# Mutating a minibinder against an Ogataea PCI domain-containing protein

The target was a PCI domain-containing protein from the yeast Ogataea, or possibly one domain of it. Its binding site combined leucine-rich helices with neighboring loops that carried aromatic, aliphatic and charged side chains.

Target sequence: MRNTYSLQFNEYGDVWRQNPTAVSELFAFGTVSDYMNNKALLGELTDHQLLKLRQLTLMSLARQKTLSFDTVAEQLACSDVVRTLALLARTPLLELEIDELAGQVTVKKASPRDIWVHGDPKTTFTKPLKINDLLKELNYDTETATSTLKRRLES

Starting minibinder, 66 residues: MKLLPIIEVEINGKPRLALAVLMKSGYYEPIYAVPEDVKEGEEIELDLDGEKYRAIRVPKDMVVLN

Predicted structure:
């Protein structure tokens, strides 16, 4: 029996590249919000698929590091935030610190979601992460980092 | 041309290669899975979002992860 949890998070992009359907695009680049806004296109997900999509959505939100429970409830479309977060954290892909008193969760570790790269099929309803957007979010100084990398490799 | 590291990481219990960024803190942050046939010290070219990058596989013993 094939288990959807056996697919690597970072491998959903490869599934989509081989067969670019609406559902494969959703799991590669999409969120719970993308699903809710496009149900006519996507049809009904199973409970197992929706749980996975919530997990993937949390991984997308992880760049914010700390998220309020209100944000989690809204973005994951869930009412019991603490229970939902506990279920989603049953994976090596995520490490969470839940602070019930502060009403927030800190994402200590998250595996990366797939990025869209040049030459990939065009997406139809998702907004995939691109490497240049990631580098801008990190305020990444490419020249300094390149020089440091070269120096490390020489020594 | 921009140079990015390729590092070995563990994904779902298996070693995989990932394109990474070298952070100002000195740690490597993995961002994208790459083919497993890149050898240590080998450089490849990637076309990412309309821009070309060079990527070099960093020896495992030189990699520091956060």
């Amino acid at each position: 029996m094939r288990n959807t949890y056996s697919l690597q998070f970072n491998e959903y992009g490869d599934v989509w590249r081989q067969n670019p359907t609406a559902v494969s695009e959703l799991f590669a680049f999409g969120t719970v919000s993308d699903y809710m806004n496009n149900k006519a296109l996507l049809g009904e997900l199973t409970d197992h698929q929706l749980l996975k999509l919530r997990q993937l959505t949390l991984m997308s939100l992880a760049r914010q590091k700390t998220l309020s429970f209100d944000t989690v409830a809204e973005q994951l479309a869930c009412s019991d935030v603490v229970r939902t977060l506990a279920l989603l954290a049953r994976t090596p892909l995520l490490e969470l610190e839940i602070d019930e008193l502060a009403g927030q969760v800190t994402v200590k570790k998250a595996s990366p979601r797939d990025i869209w790269v040049h030459g990939d099929p065009k997406t139809t309803f998702t907004k995939p992460l691109k490497i240049n957007d990631l580098l801008k979010e990190l305020n990444y100084d490419t020249e300094t980092a390149t020089s440091t990398l070269k120096r490390r490799l020489e020594s | 041309m921009k140079l990015l590291p390729i590092i070995e990481v563990e994904i779902n219990g298996k070693p995989r290669l990932a394109l990474a960024v070298l952070m100002k803190s000195g740690y490597y942050e993995p961002i994208y899975a790459v083919p497993e046939d890149v050898k240590e010290g080998e450089e490849i070219e990637l076309d990412l979002d309309g821009e070309k990058y060079r990527a070099i596989r960093v020896p495992k013993d030189m990699v520091v992860l956060n």

All structures and binding outcomes here were computed by a predictive model, not measured. Each mutant was compared with its parent, the best design up to that point. Mutations always refer to the binder.

## Ala33Asn

Ala33, on the binder's third strand, rested against target Asn10. Changing it to asparagine was predicted to be harmless, with no gain, so the parent stayed. The amide hydrogen-bonded to target Asp14 and also touched Phe9, but the new bond may only have repaid the cost of displacing water.

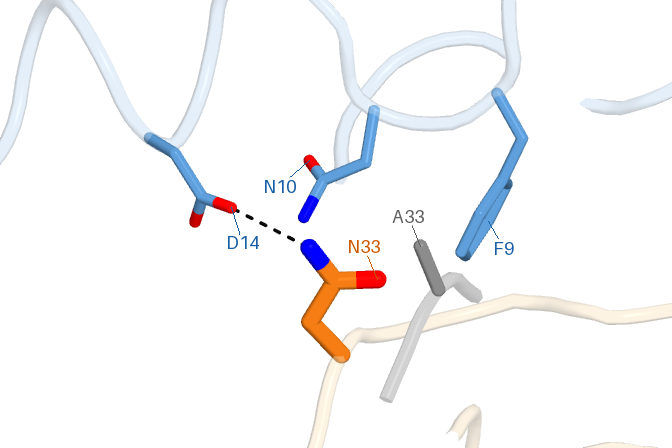
Ala33Asn, with the old side chain in gray, the new one in orange, and target Phe9, Asn10 and Asp14 in blue. Each close-up shows one of several predicted models, with close polar atoms joined by dashes; the text counts only contacts that most of the models share.

## Val21Asn

On the second strand, Val21 lay against target Tyr140. Asparagine was predicted to be very harmful here, and the mutant could not be placed reliably on the target. A polar amide probably suited this hydrophobic patch poorly.

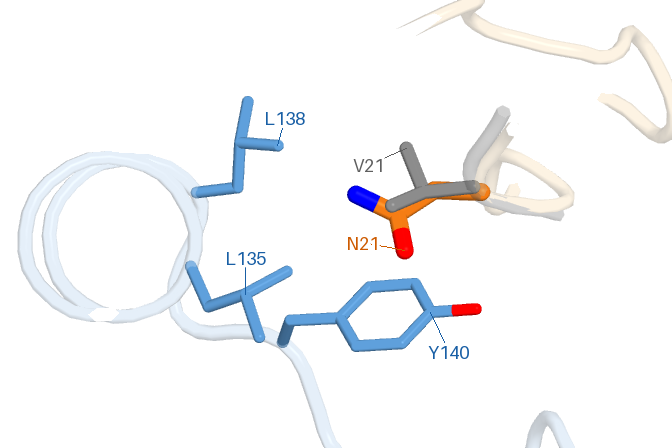
Val21Asn laid onto the parent's pose, near target Leu135, Leu138 and Tyr140.

## Tyr28Gln

Tyr28, on the third strand, only grazed target Leu149 and Arg152. Its replacement by glutamine was predicted to be severely harmful. No dependable complex emerged, a result those light contacts did not explain.

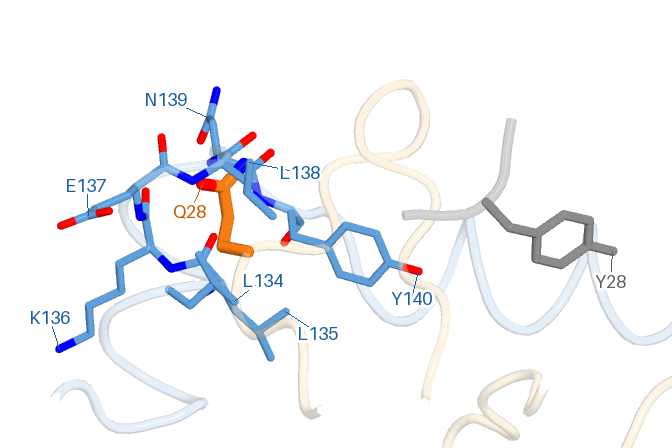
Tyr28Gln superimposed on the parent's pose, with target residues Leu134 through Tyr140.

## Tyr28Glu

The same lightly engaged tyrosine next became glutamate. This too was predicted to be very harmful, leaving the binding mode uncertain. Since neutral and charged replacements fared alike, loss of the ring was the likelier cause, perhaps because it supported the binder's own shape.

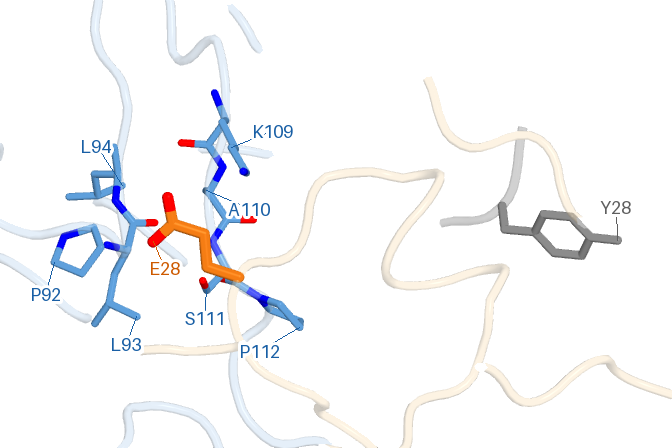
Tyr28Glu laid onto the parent's pose, with target residues including Lys109, Ser111 and Pro112.

## Met23Phe

Met23, on the second strand, had no consistent target contact. The prediction for phenylalanine was harmless, and the parent was retained. Although the ring reached target Leu138 and Tyr140, the added packing brought no evident benefit.

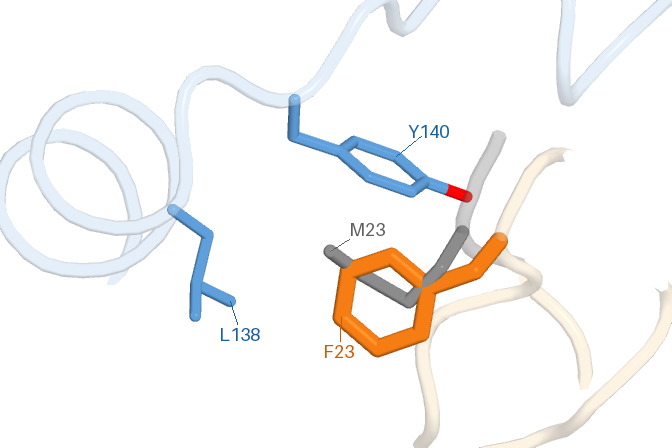
Met23Phe beside target Leu138 and Tyr140.

## Val21Leu/Glu29Gln

Val21 touched target Tyr140, while Glu29, on the binder's third strand, had no regular partner. Together, leucine and glutamine were predicted to be very helpful, and this mutant became the parent.

Binder Leu21 spanned target Leu135 and Tyr140, and binder Gln29 met target Pro112. Elsewhere, binder Tyr28 and Tyr32 gained hydrogen bonds to target Arg152 and Asp120, respectively, while binder Asp49 lost its salt bridge to target Lys130. Leucine's longer reach plausibly filled the hydrophobic patch better, though this pair alone could not assign the credit.

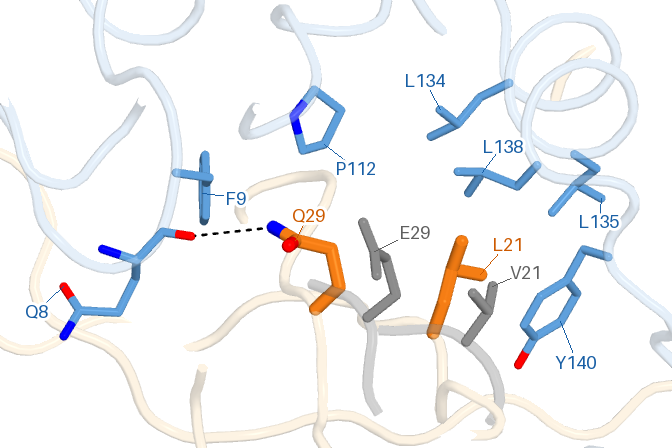
Val21Leu/Glu29Gln with target residues including Pro112, Leu135 and Tyr140.

## Tyr32Gln/Asp49Glu

Third-strand Tyr32 lay across target Arg17, Ile115 and Val117 and bonded to Asp120. Asp49, in a binder loop, touched target Lys130. The double mutation was predicted to be harmful.

Binder Gln32 kept only target Ile115. Binder Glu49 gained hydrogen bonds to target Asn132 but approached the negative charge of neighboring Asp133. Lost packing, repulsion or both could have been responsible.

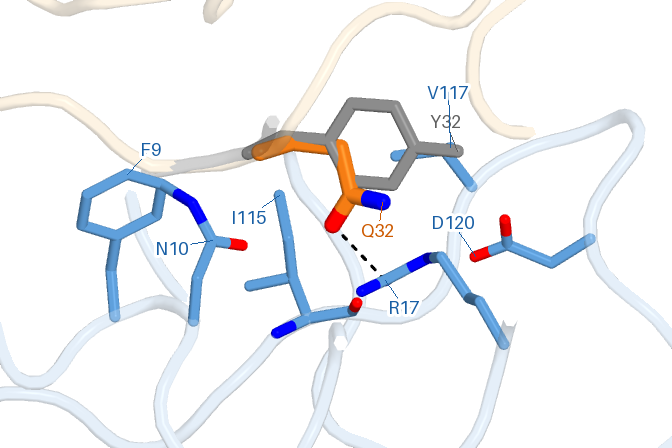
Tyr32Gln near target Arg17, Ile115, Val117 and Asp120.

## Lys2His/Asp49Val

Binder loop residues Lys2 and Asp49 contacted target Thr142 and Lys130, respectively. Replacing both was harmful in the prediction. Histidine preserved its contact, but valine only brushed target Trp116 and Lys130, and binder Tyr28 lost its bond to target Arg152. Valine may have fitted this polar loop poorly, although its effect was not isolated.

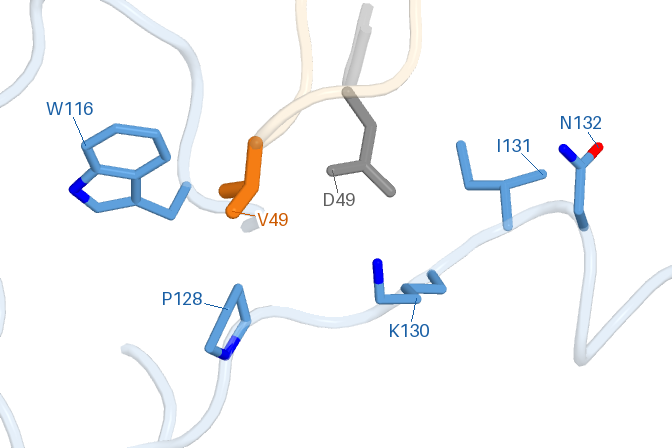
Asp49Val with target Trp116, Lys130 and Asn132.

## Leu22Met

Second-strand Leu22 nestled against target Thr148, Leu149 and Arg152 and made a backbone hydrogen bond to target Tyr140. Methionine was predicted to be harmless and was not kept. It preserved these contacts and added target Ala145, while binder Gly26 lost a backbone bond to target Arg152, possibly an even trade.

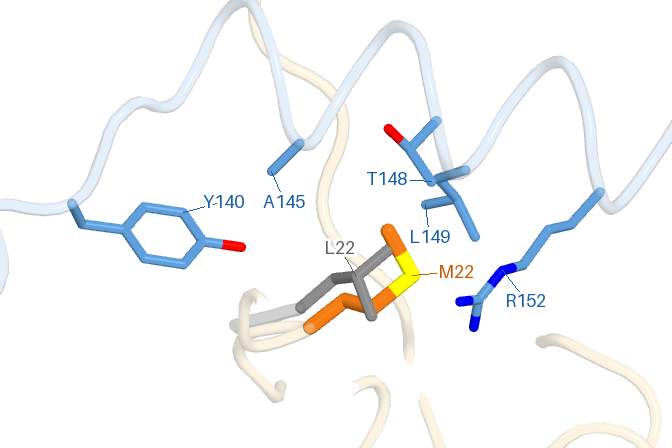
Leu22Met among target Tyr140, Ala145, Thr148, Leu149 and Arg152.

## Glu10Leu

Glu10, on the first strand, skimmed target Ser6. A leucine there made no predicted difference, so the parent stood. It only brushed target Ser6 and Leu7, probably burying too little surface to matter.

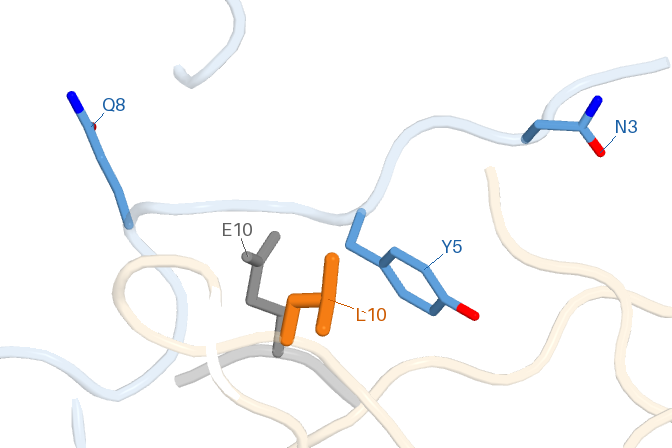
Glu10Leu near target Asn3, Tyr5 and Gln8.

## Leu21Pro/Ile56Met

Binder Leu21 sat against target Leu135 and Tyr140, and fifth-strand Ile56 against target Leu153. Introducing proline and methionine was predicted to be very harmful, and no trustworthy bound arrangement resulted. Proline lacks a backbone NH and often disrupts strands, making it the likelier cause, but methionine could have contributed.

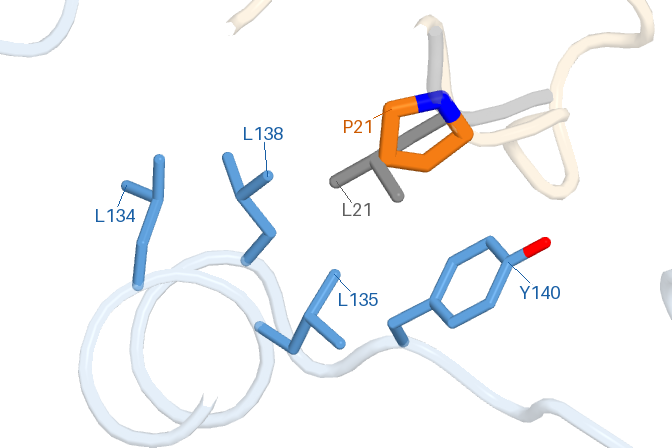
Leu21Pro with target Leu134, Leu135, Leu138 and Tyr140.

## Ala18Tyr

Ala18, on the second strand, touched target Phe9. Tyrosine was predicted to be helpful, and the mutant became the new parent.

The larger side chain kept the same partner, probably covering more of its ring. Binder Ile11, Tyr32 and Ala33 also gained packing against target Glu11, Asp120 and Asp14, respectively, while binder Asp49 lost contact with target Lys130.

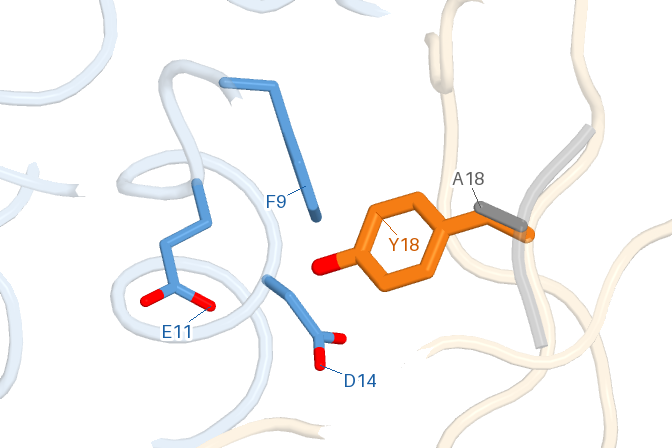
Ala18Tyr beside target Phe9, Glu11 and Asp14.

## Gln29Leu/Leu46Val

Binder Gln29 rested on target Pro112, whereas fourth-strand Leu46 had no lasting target contact. The pair was predicted to be harmless and was not carried forward. Leucine still met the target proline, and valine remained unengaged, suggesting that position 29 did not need an amide.

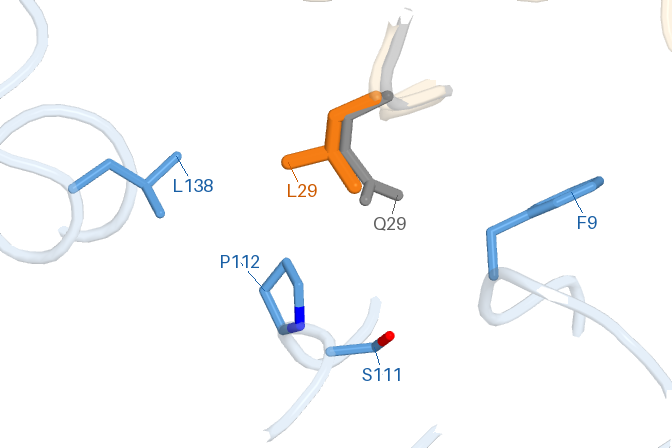
Gln29Leu near target Phe9, Ser111, Pro112 and Leu138.

## Ala33His

In this parent, Ala33 lay against target Asp14. The switch to histidine was predicted to be harmful. The ring hydrogen-bonded to that aspartate, while binder Asp49 exchanged a bond to the backbone of target His118 for one to target Asn132. Because asparagine had been tolerated in an earlier parent, histidine's greater bulk may have been the problem.

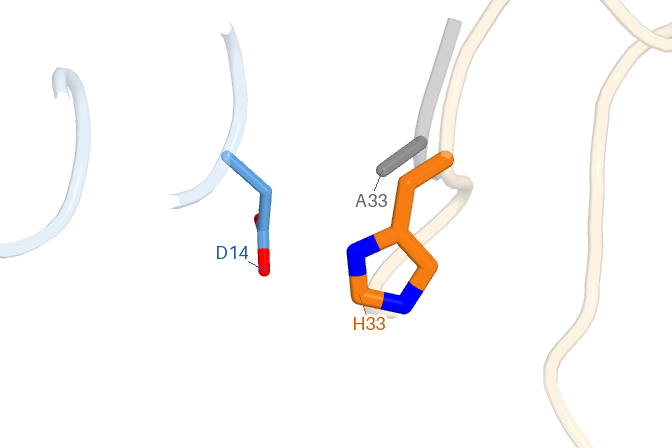
Ala33His beside target Asp14.

## Leu21Val

Leu21, in contact with target Leu135 and Tyr140, was returned to valine. The reversal was predicted to be harmful. Valine held target Tyr140 but no longer reached Leu135. With binder Gln29 still present, this isolated a contribution from leucine, most likely its extra reach.

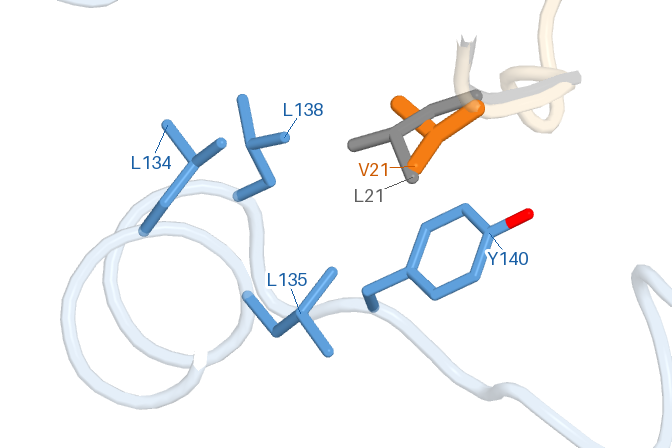
Leu21Val with target Leu134, Leu135, Leu138 and Tyr140.

## Met1Leu

At the binder's tip, Met1 made glancing contact with target Thr146. Leucine was harmless by prediction, and the parent remained. The contact stayed marginal, so this terminus probably contributed little.

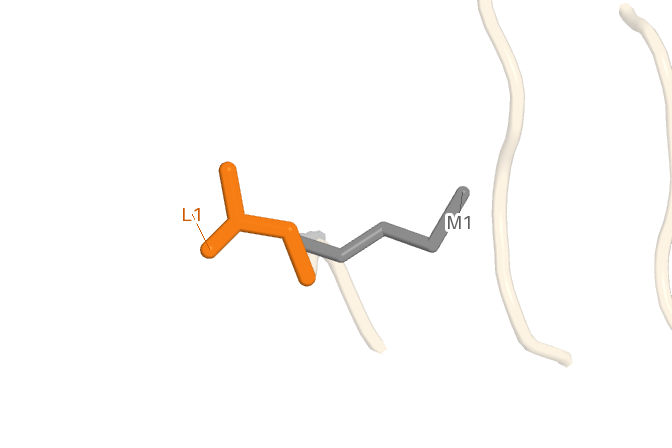
Met1Leu, with no target residue close enough to be drawn.

## Lys2Arg/Glu51Thr

Binder Lys2 leaned on target Thr142, and fifth-strand Glu51 scarcely reached target Asn132. Changing them to arginine and threonine was predicted to be harmless, and neither was adopted. Both contacts persisted much as before, consistent with tolerant positions at the rim.

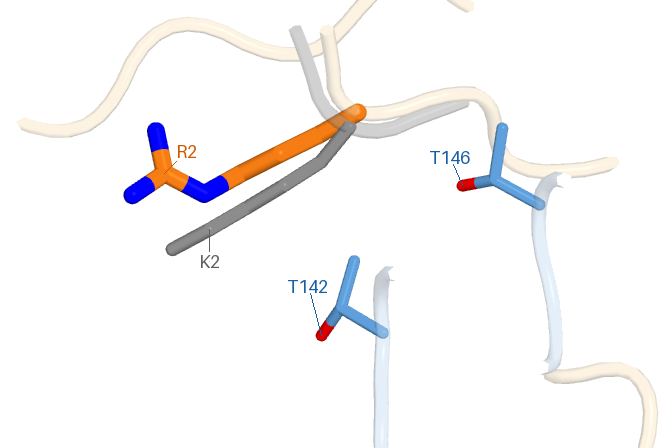
Lys2Arg near target Thr142 and Thr146.

## Tyr32Leu

Tyr32 contacted target Arg17, Ile115, Val117 and Asp120, hydrogen-bonding to the last. Leucine was predicted to be harmless, leaving the parent in place. It retained only target Ile115 and Val117, suggesting that hydrophobic packing mattered more than the hydrogen bond. The earlier glutamine had lost target Val117, which fitted this reading, though it came with a second mutation.

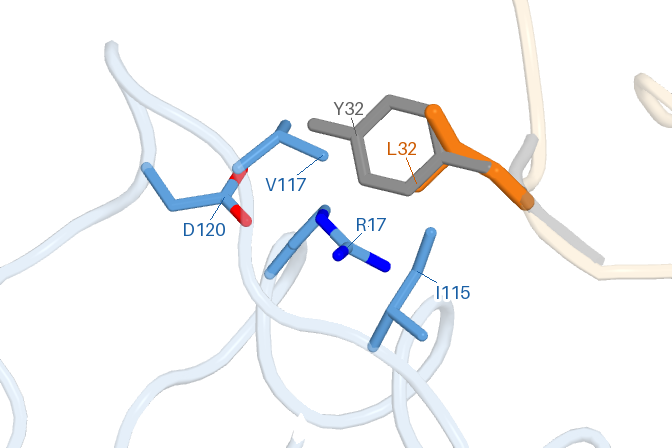
Tyr32Leu with target Arg17, Ile115, Val117 and Asp120.

## Ala18Tyr/Val21Leu/Glu29Gln

The best design overall carried these three mutations. Together they were predicted to be very helpful relative to the start, and the interface was modelled with confidence.

Final sequence: MKLLPIIEVEINGKPRLYLALLMKSGYYQPIYAVPEDVKEGEEIELDLDGEKYRAIRVPKDMVVLN

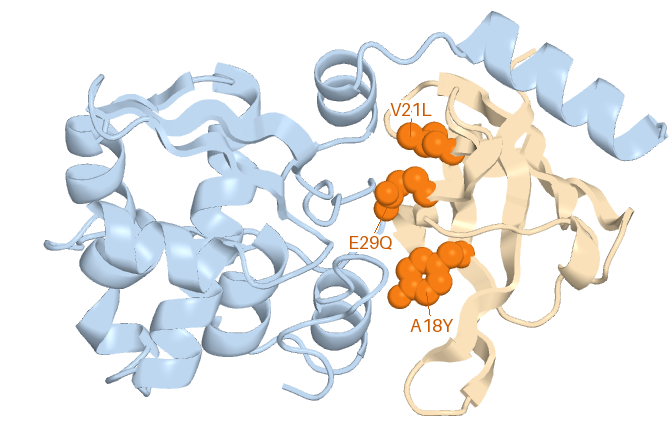
The final complex, with the target in pale blue, the binder in pale orange and the Ala18Tyr/Val21Leu/Glu29Gln side chains as orange spheres.

## What this target wanted from a binder

The predictions favored hydrophobic side chains with enough reach on the binder's second strand. Leucine at 21 spanned target Leu135 and Tyr140, tyrosine at 18 covered target Phe9, and either leucine or methionine at 22 fitted beside target Leu149. On the third strand, they favored keeping tyrosine at 28, near target Arg152, and accepted tyrosine or leucine at 32, over target Ile115 and Val117. Position 29 took glutamine or leucine. Binder Leu3, Ile31, Leu48 and Ile56 supplied further packing, though none was tested alone.

The predictions disfavored a shorter or polar side chain at 21, glutamine or glutamate at 28, and histidine at 33. Proline at 21, glutamine at 32 and replacements of binder Asp49 also warranted caution, although they appeared only in double mutants. An extra hydrogen bond or hydrophobic contact did not by itself ensure better predicted binding.